Substitutions in a minibinder against a ribosomal protein acetyltransferase

The target was [ribosomal protein bS18]-alanine N-acetyltransferase from an Acidobacteriota bacterium.

Target sequence: MNGPGDSIVVERVSQPDPDDLAAIVALEADSFTNPWTPEALTTMLRSDITHLYVVRKQEHEIVGFCACWLIETELHINTLAVSSRYRRQGIATRLVRFVLEATGADKATLEVRRSNLAAIDLYEKLGFQATAVRERYYRNPDDDGLILWLNP

Starting binder sequence: NKDDTPEEREAKLKKLLKESKKEGKKIAREAKKKGKTQKEFEKELAKFLKKLEAETYLKWRQLVDVKIEALEEWFNQ

Co-folded model of the target and the binder:
């Protein structure tokens, strides 16, 4: 672990305070061309099956997050983003590993743009496999979606 | 279906999504009227969503949208 001023911590958040929520909304908007709206994220976080994990730098700044649904032992990652300012530091890998361990899920799934080769490489190194292609799933620009599964 | 054009397939999915959202909201209203807890409502909604996933070609993002709109209906009563 780095010193106190350099530490990065992944943690579950049950109810983000308004500042944390704003940071999450901003990360979602900055990371995707078709982001979940603030209203959708807020509503999602009120569901009993929603797990929210955040990555904090220096015990304060949110630099990444994952919003997911845990249905029995099956994890559905609805969105995951890491700040562009903090990429290339293994944060996304650390976040996904933490979420899988913390939830105890025995399967996991997500959808990703077929053109997002970096994300696909990350998830494949974590053991996810592409199981289906969703033609023209994404817009702005148009792109296929890949369905990725861990332990299908 | 292989006979559908891309436009016809998109229209069928749009109609199905609209109908699925309506049914999810109905589940929310009926559960609230019967005095069910949020946990009980979400369990019923999950059964409906599993049926949609098994019987239709709705995308996961669309199933999430159905759930979100049903939750909005539940919280806004």

All structures and effects on binding described here were computational predictions, not measurements.

The first step, F75E, replaced a phenylalanine in the binder's third helix that rested against the target's Arg46. In the prediction, it appeared to compromise binding severely. No reliable complex emerged, suggesting that a complementary charge could not replace a broad nonpolar surface beside this arginine.

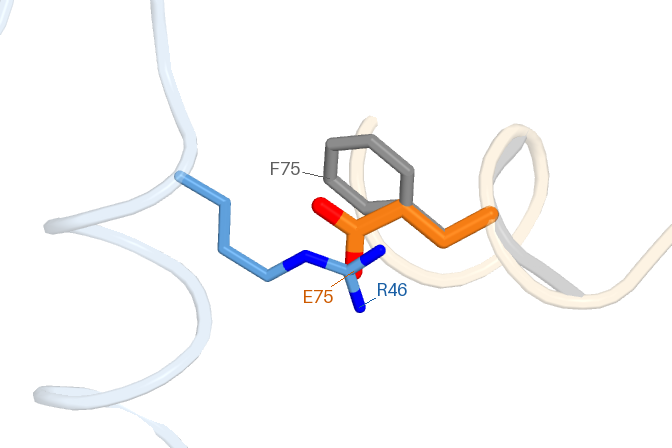
F75E overlaid on the earlier pose near Arg46, with the old side chain in gray, the new one in orange and target residues in blue. Dashes in these pictures mark polar contacts in a single prediction; only those that persist from model to model count as bonds in the text.

E42T altered the second helix, where Glu42 hydrogen-bonded to the target's Ser47 and the backbone of Asp48, close to that aspartate's negative charge. Relative to the incumbent, still the starting design, the variant was predicted to be a far poorer binder. Its placement was uncertain. Threonine was probably too short to keep hydrogen bonds that outweighed the repulsion.

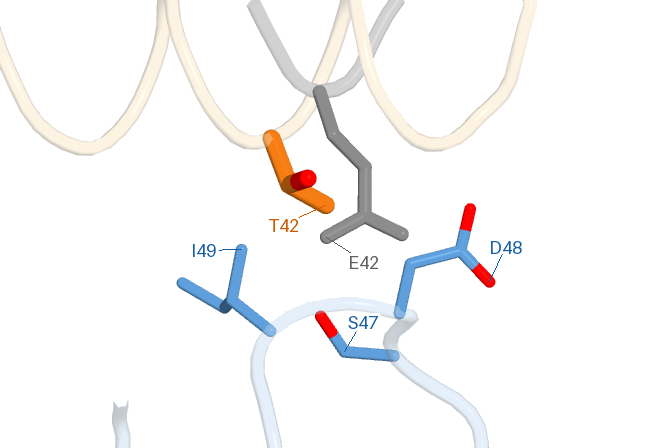
E42T with target residues Ser47, Asp48 and Ile49.

E72R reversed the charge of a third-helix glutamate that lay against the target's Thr43. Were the binder to adopt it, the expected result would be a large loss of binding. The variant had no dependable pose, and the original contact did not explain the effect.

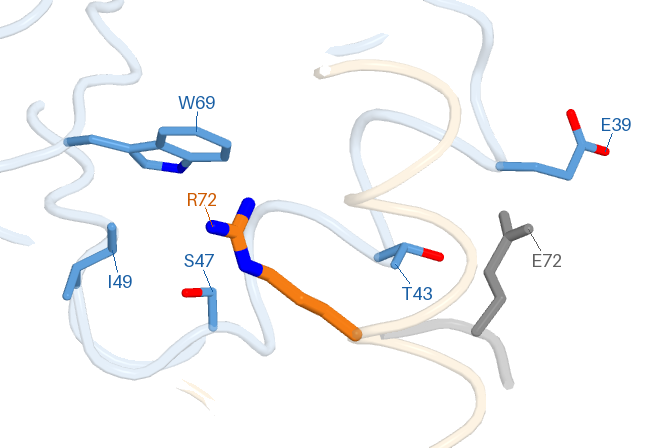
E72R overlaid on the earlier pose, with target residues Glu39, Thr43 and Ser47.

I68M replaced a third-helix isoleucine nestled against the target's Trp36, Ala40 and Thr43. The substitution appeared to weaken modelled binding greatly. New contacts could not be assigned, but in this arrangement the patch may have needed a compact, branched side chain.

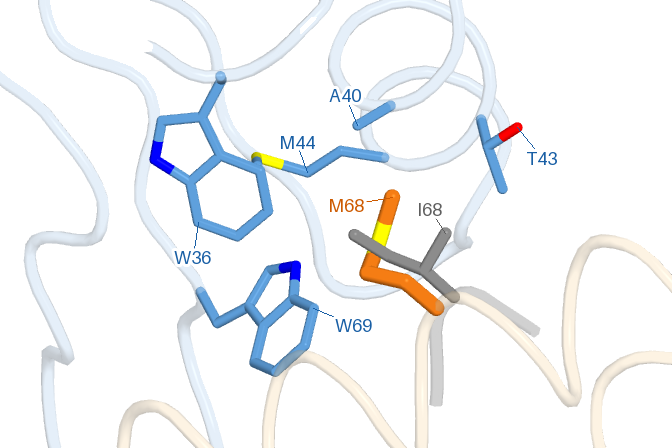
I68M with target residues Trp36, Ala40, Thr43 and Met44.

The next step paired L58M with R61I. The binder's loop residue Leu58 grazed the target's Arg134, while Arg61, in the third helix, lay against the target's Trp36. The pair made a much poorer predicted binder than the incumbent. No credible pose was found. Arginine often lies favorably along an aromatic ring, so losing that contact was a plausible cause, although neither substitution was tested alone.

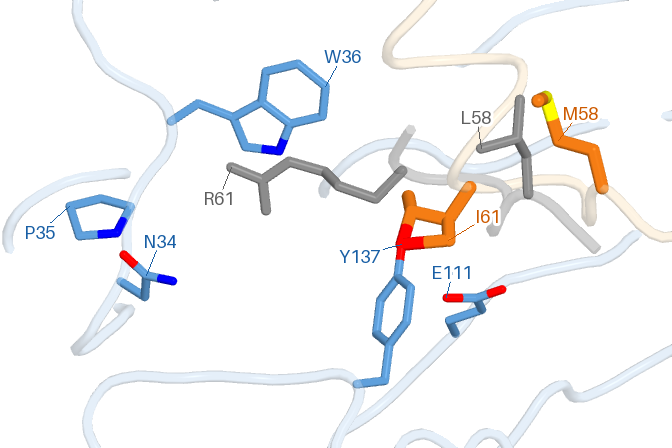
R61I and L58M with target residues Asn34, Trp36 and Tyr137.

K39E and R61M changed the same arginine along with a second-helix lysine that brushed the target's Asp48. Adopting both would be expected to cost much of the binding. Again the binder could not be placed reliably. Loss of Arg61 was the common factor, though a new acid near Asp48 might also have contributed.

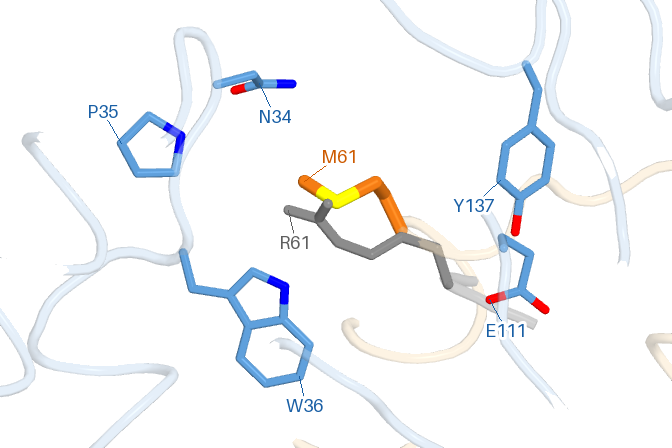
R61M with target residues Asn34, Pro35 and Trp36.

L71H exchanged a third-helix leucine that touched the target's Thr43. Computed binding appeared to suffer badly, and the starting design remained the incumbent. There was no trustworthy complex to inspect, but a polar, rigid ring probably fitted poorly where an aliphatic chain had been.

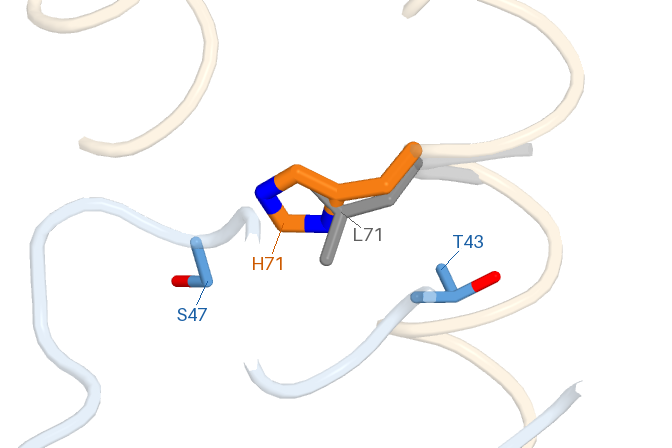
L71H overlaid on the earlier pose, with target residues Thr43 and Ser47.

Y57D replaced a loop tyrosine that only skimmed the target's Arg134. It made the design a far better predicted binder than the incumbent and was carried forward. Asp57 formed no persistent target contact, so direct interactions did not explain the gain. Longer-range attraction to Arg134 or a more favorable loop conformation were possible reasons.

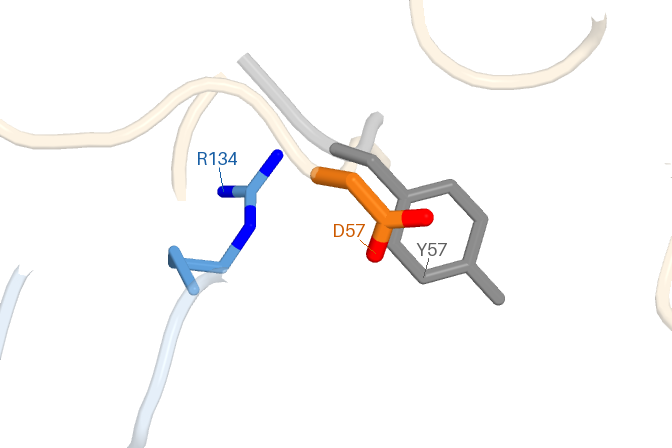
Y57D with target residue Arg134.

E7K and F75M were then combined. Glu7, in the binder's first helix, had marginal contact with the target's Arg136, and Phe75 leaned on the target's Arg46. Taking on both would bring a large predicted loss of binding. Met75 still met Arg46, whereas Lys7 had no stable partner. Either positive charge near Arg136 or a less effective contact at position 75 could have been responsible.

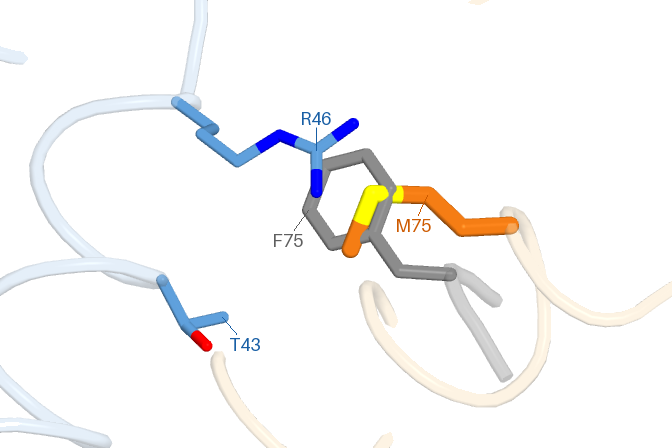
F75M with target residues Thr43 and Arg46.

E53K reversed a second-helix charge that had no lasting contact with the target. It appeared neutral in the prediction and was not retained. Lys53 hydrogen-bonded to the target's His76 and made a backbone hydrogen bond with Arg134. The binder shifted, bringing its Ala46 and Leu49 against the target's Ile71 and Trp69. These gains may have been offset, since its Arg9 approached the like-charged target Arg136, and its Ile68 and Glu72 parted from the target's Trp36 and Thr43, respectively.

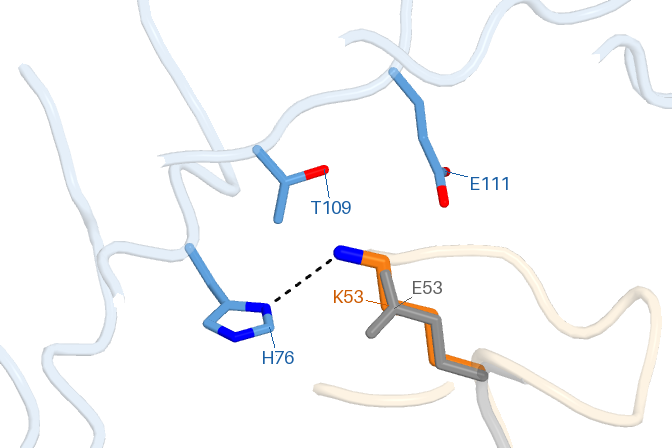
E53K with the old binder overlaid on the new pose, showing target residues His76, Thr109 and Glu111.

W60R and K67H changed the third helix together. Trp60 had contacted the target's Trp69, His76 and Glu111, with a hydrogen bond to Asn78 and a backbone hydrogen bond to Glu111, while Lys67 lay against the target's Trp69. The variant was predicted to bind far better than the incumbent and took its place. Arg60 settled against the target's Asn78 and Glu111, and His67 hydrogen-bonded to the target's Ser47 and Trp69 while touching Ile49 and Trp69.

The pose also moved. The binder's Ala46 reached the target's Ile71, and its Arg9 met the target's Arg136 despite their like charges. Its Val64, Ile68 and Glu72 drew away from the target's Trp69, Trp36 and Thr43, respectively. Arginine plausibly suited the acidic Glu111, and histidine offered both ring packing and hydrogen bonding, but their contributions could not be separated.

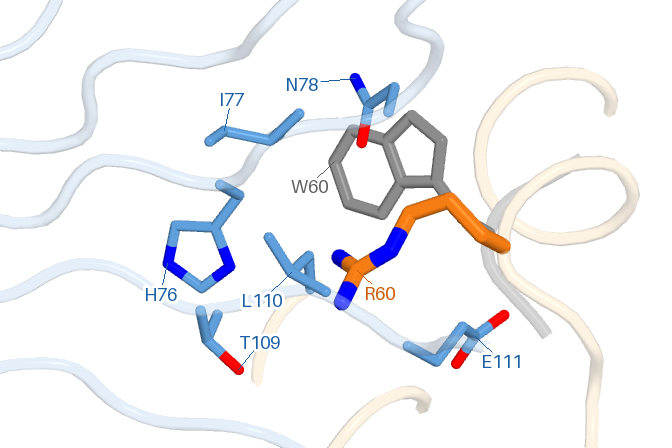
W60R with the old binder overlaid on the new pose, showing target residues His76, Asn78 and Glu111.

E72N removed the charge from Glu72, which by now only grazed the target's Thr43. Were the binder to accept it, essentially no change in binding would be expected, and the incumbent stood. Asn72 was similarly peripheral, which probably explained the tolerance. A new backbone hydrogen bond between the binder's Ala54 and the target's Arg134 brought no evident benefit.

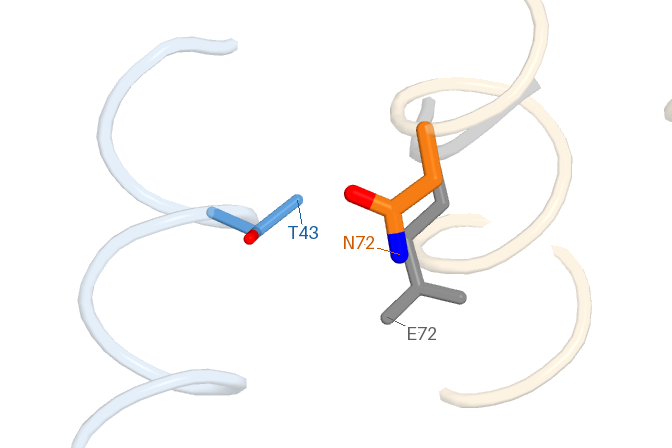
E72N with target residue Thr43.

L71M and F75L altered the end of the third helix, where Leu71 touched the target's Thr43 and Ser47, and Phe75 the target's Arg46. The pair appeared neutral for predicted binding and was set aside. Met71 lay against Arg46 and Ser47, and Leu75 kept the Arg46 contact. In this setting, nonpolar bulk seemed sufficient without an aromatic ring.

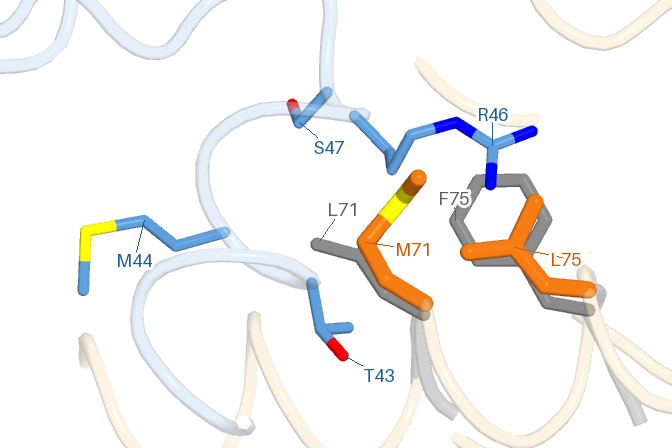
L71M and F75L with target residues Thr43, Arg46 and Ser47.

I68M and E72R then returned together, with Ile68 now resting on the target's Thr43 and Met44 and Glu72 scarcely reaching Thr43. The modelled binder was about equivalent to the incumbent, which was kept. Met68 preserved both contacts and added the target's Ala40, while Arg72 stayed marginal. Each substitution had been very damaging alone in the starting design. The revised interface may have depended less on these positions, although compensation between the two was not excluded.

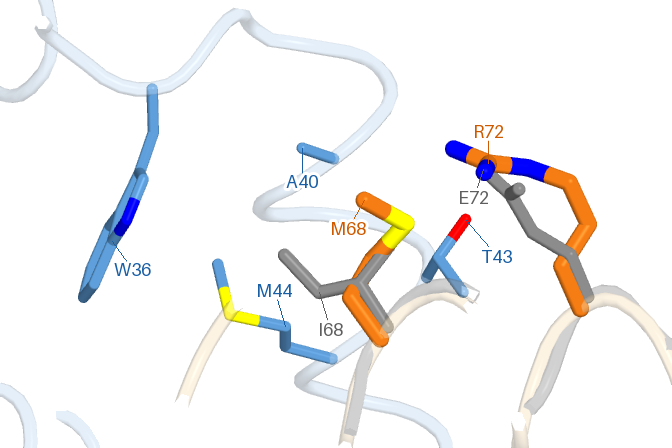
I68M and E72R with target residues Ala40, Thr43 and Met44.

L49Q replaced a second-helix leucine lying against the target's Trp69. Adopting it would mean a predicted loss of binding, so it was rejected. Gln49 still touched Trp69, but the binder's Arg9 no longer rested on the target's Arg136. A polar amide was probably a poorer partner for the indole ring than leucine had been.

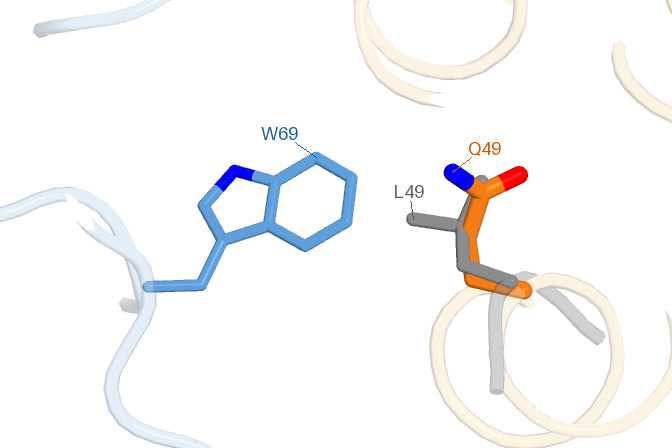
L49Q with target residue Trp69.

K50Y and E53Y placed tyrosines in the second helix. Lys50 had touched the target's Ile71 and formed a salt bridge with Glu74, while Glu53 had a hydrogen bond to the target's His76 and a backbone hydrogen bond to Arg134. Computed binding appeared about the same, and the pair was not kept. Both tyrosines met His76, and Tyr53 also contacted the target's Trp149 and Thr109, hydrogen-bonding to the latter. The binder's Arg60 gained bonds to the target's His76 and Tyr137, while its Leu58 lost a backbone bond to Tyr137 and its Arg9 left the target's Arg136. One set of interactions seemed to have replaced another of similar value.

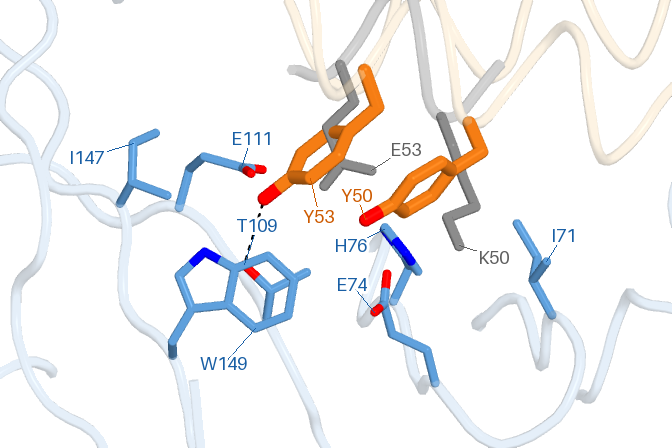
E53Y and K50Y with target residues Ile71, Glu74, His76, Thr109 and Trp149.

The best design overall carried Y57D, W60R and K67H. It had a confidently modelled interface and was predicted to bind far better than the starting design.

Final binder sequence: NKDDTPEEREAKLKKLLKESKKEGKKIAREAKKKGKTQKEFEKELAKFLKKLEAETDLKRRQLVDVHIEALEEWFNQ

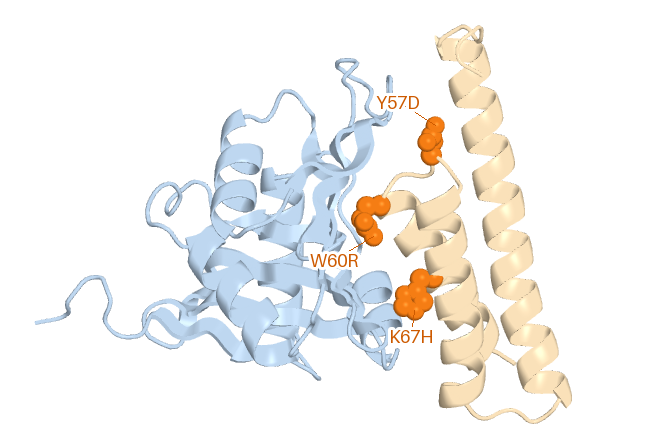
The final complex, with the target in pale blue, the binder in pale orange and side chains that differ from the start as orange spheres.

Taken together, the predictions favored a binder that engaged this target mainly through its second and third helices and the loop between them. They preferred aspartate to tyrosine at binder position 57, where it formed a salt bridge with the target's Arg134 in the final complex. They also favored Arg60 and His67 as a pair, the former beside the target's Asn78 and Glu111 and the latter bonded to its Ser47 and Trp69. The binder's Glu42 appeared worth keeping for its hydrogen bonds to the target's Ser47 and Asp48, as did, less certainly, its Arg61 against the target's Trp36.

Nonpolar side chains were favored at binder position 49, facing the target's Trp69, and at positions 68, 71 and 75, along the target's stretch from Thr43 to Ser47. The predictions argued against polar or charged replacements at 49, 71 and 75, and against shortening Glu42. Binder positions 50, 53 and 72 accepted quite different side chains in the improved design, but the latitude at 68 and 72 was absent from the starting design and should not be assumed in another pose.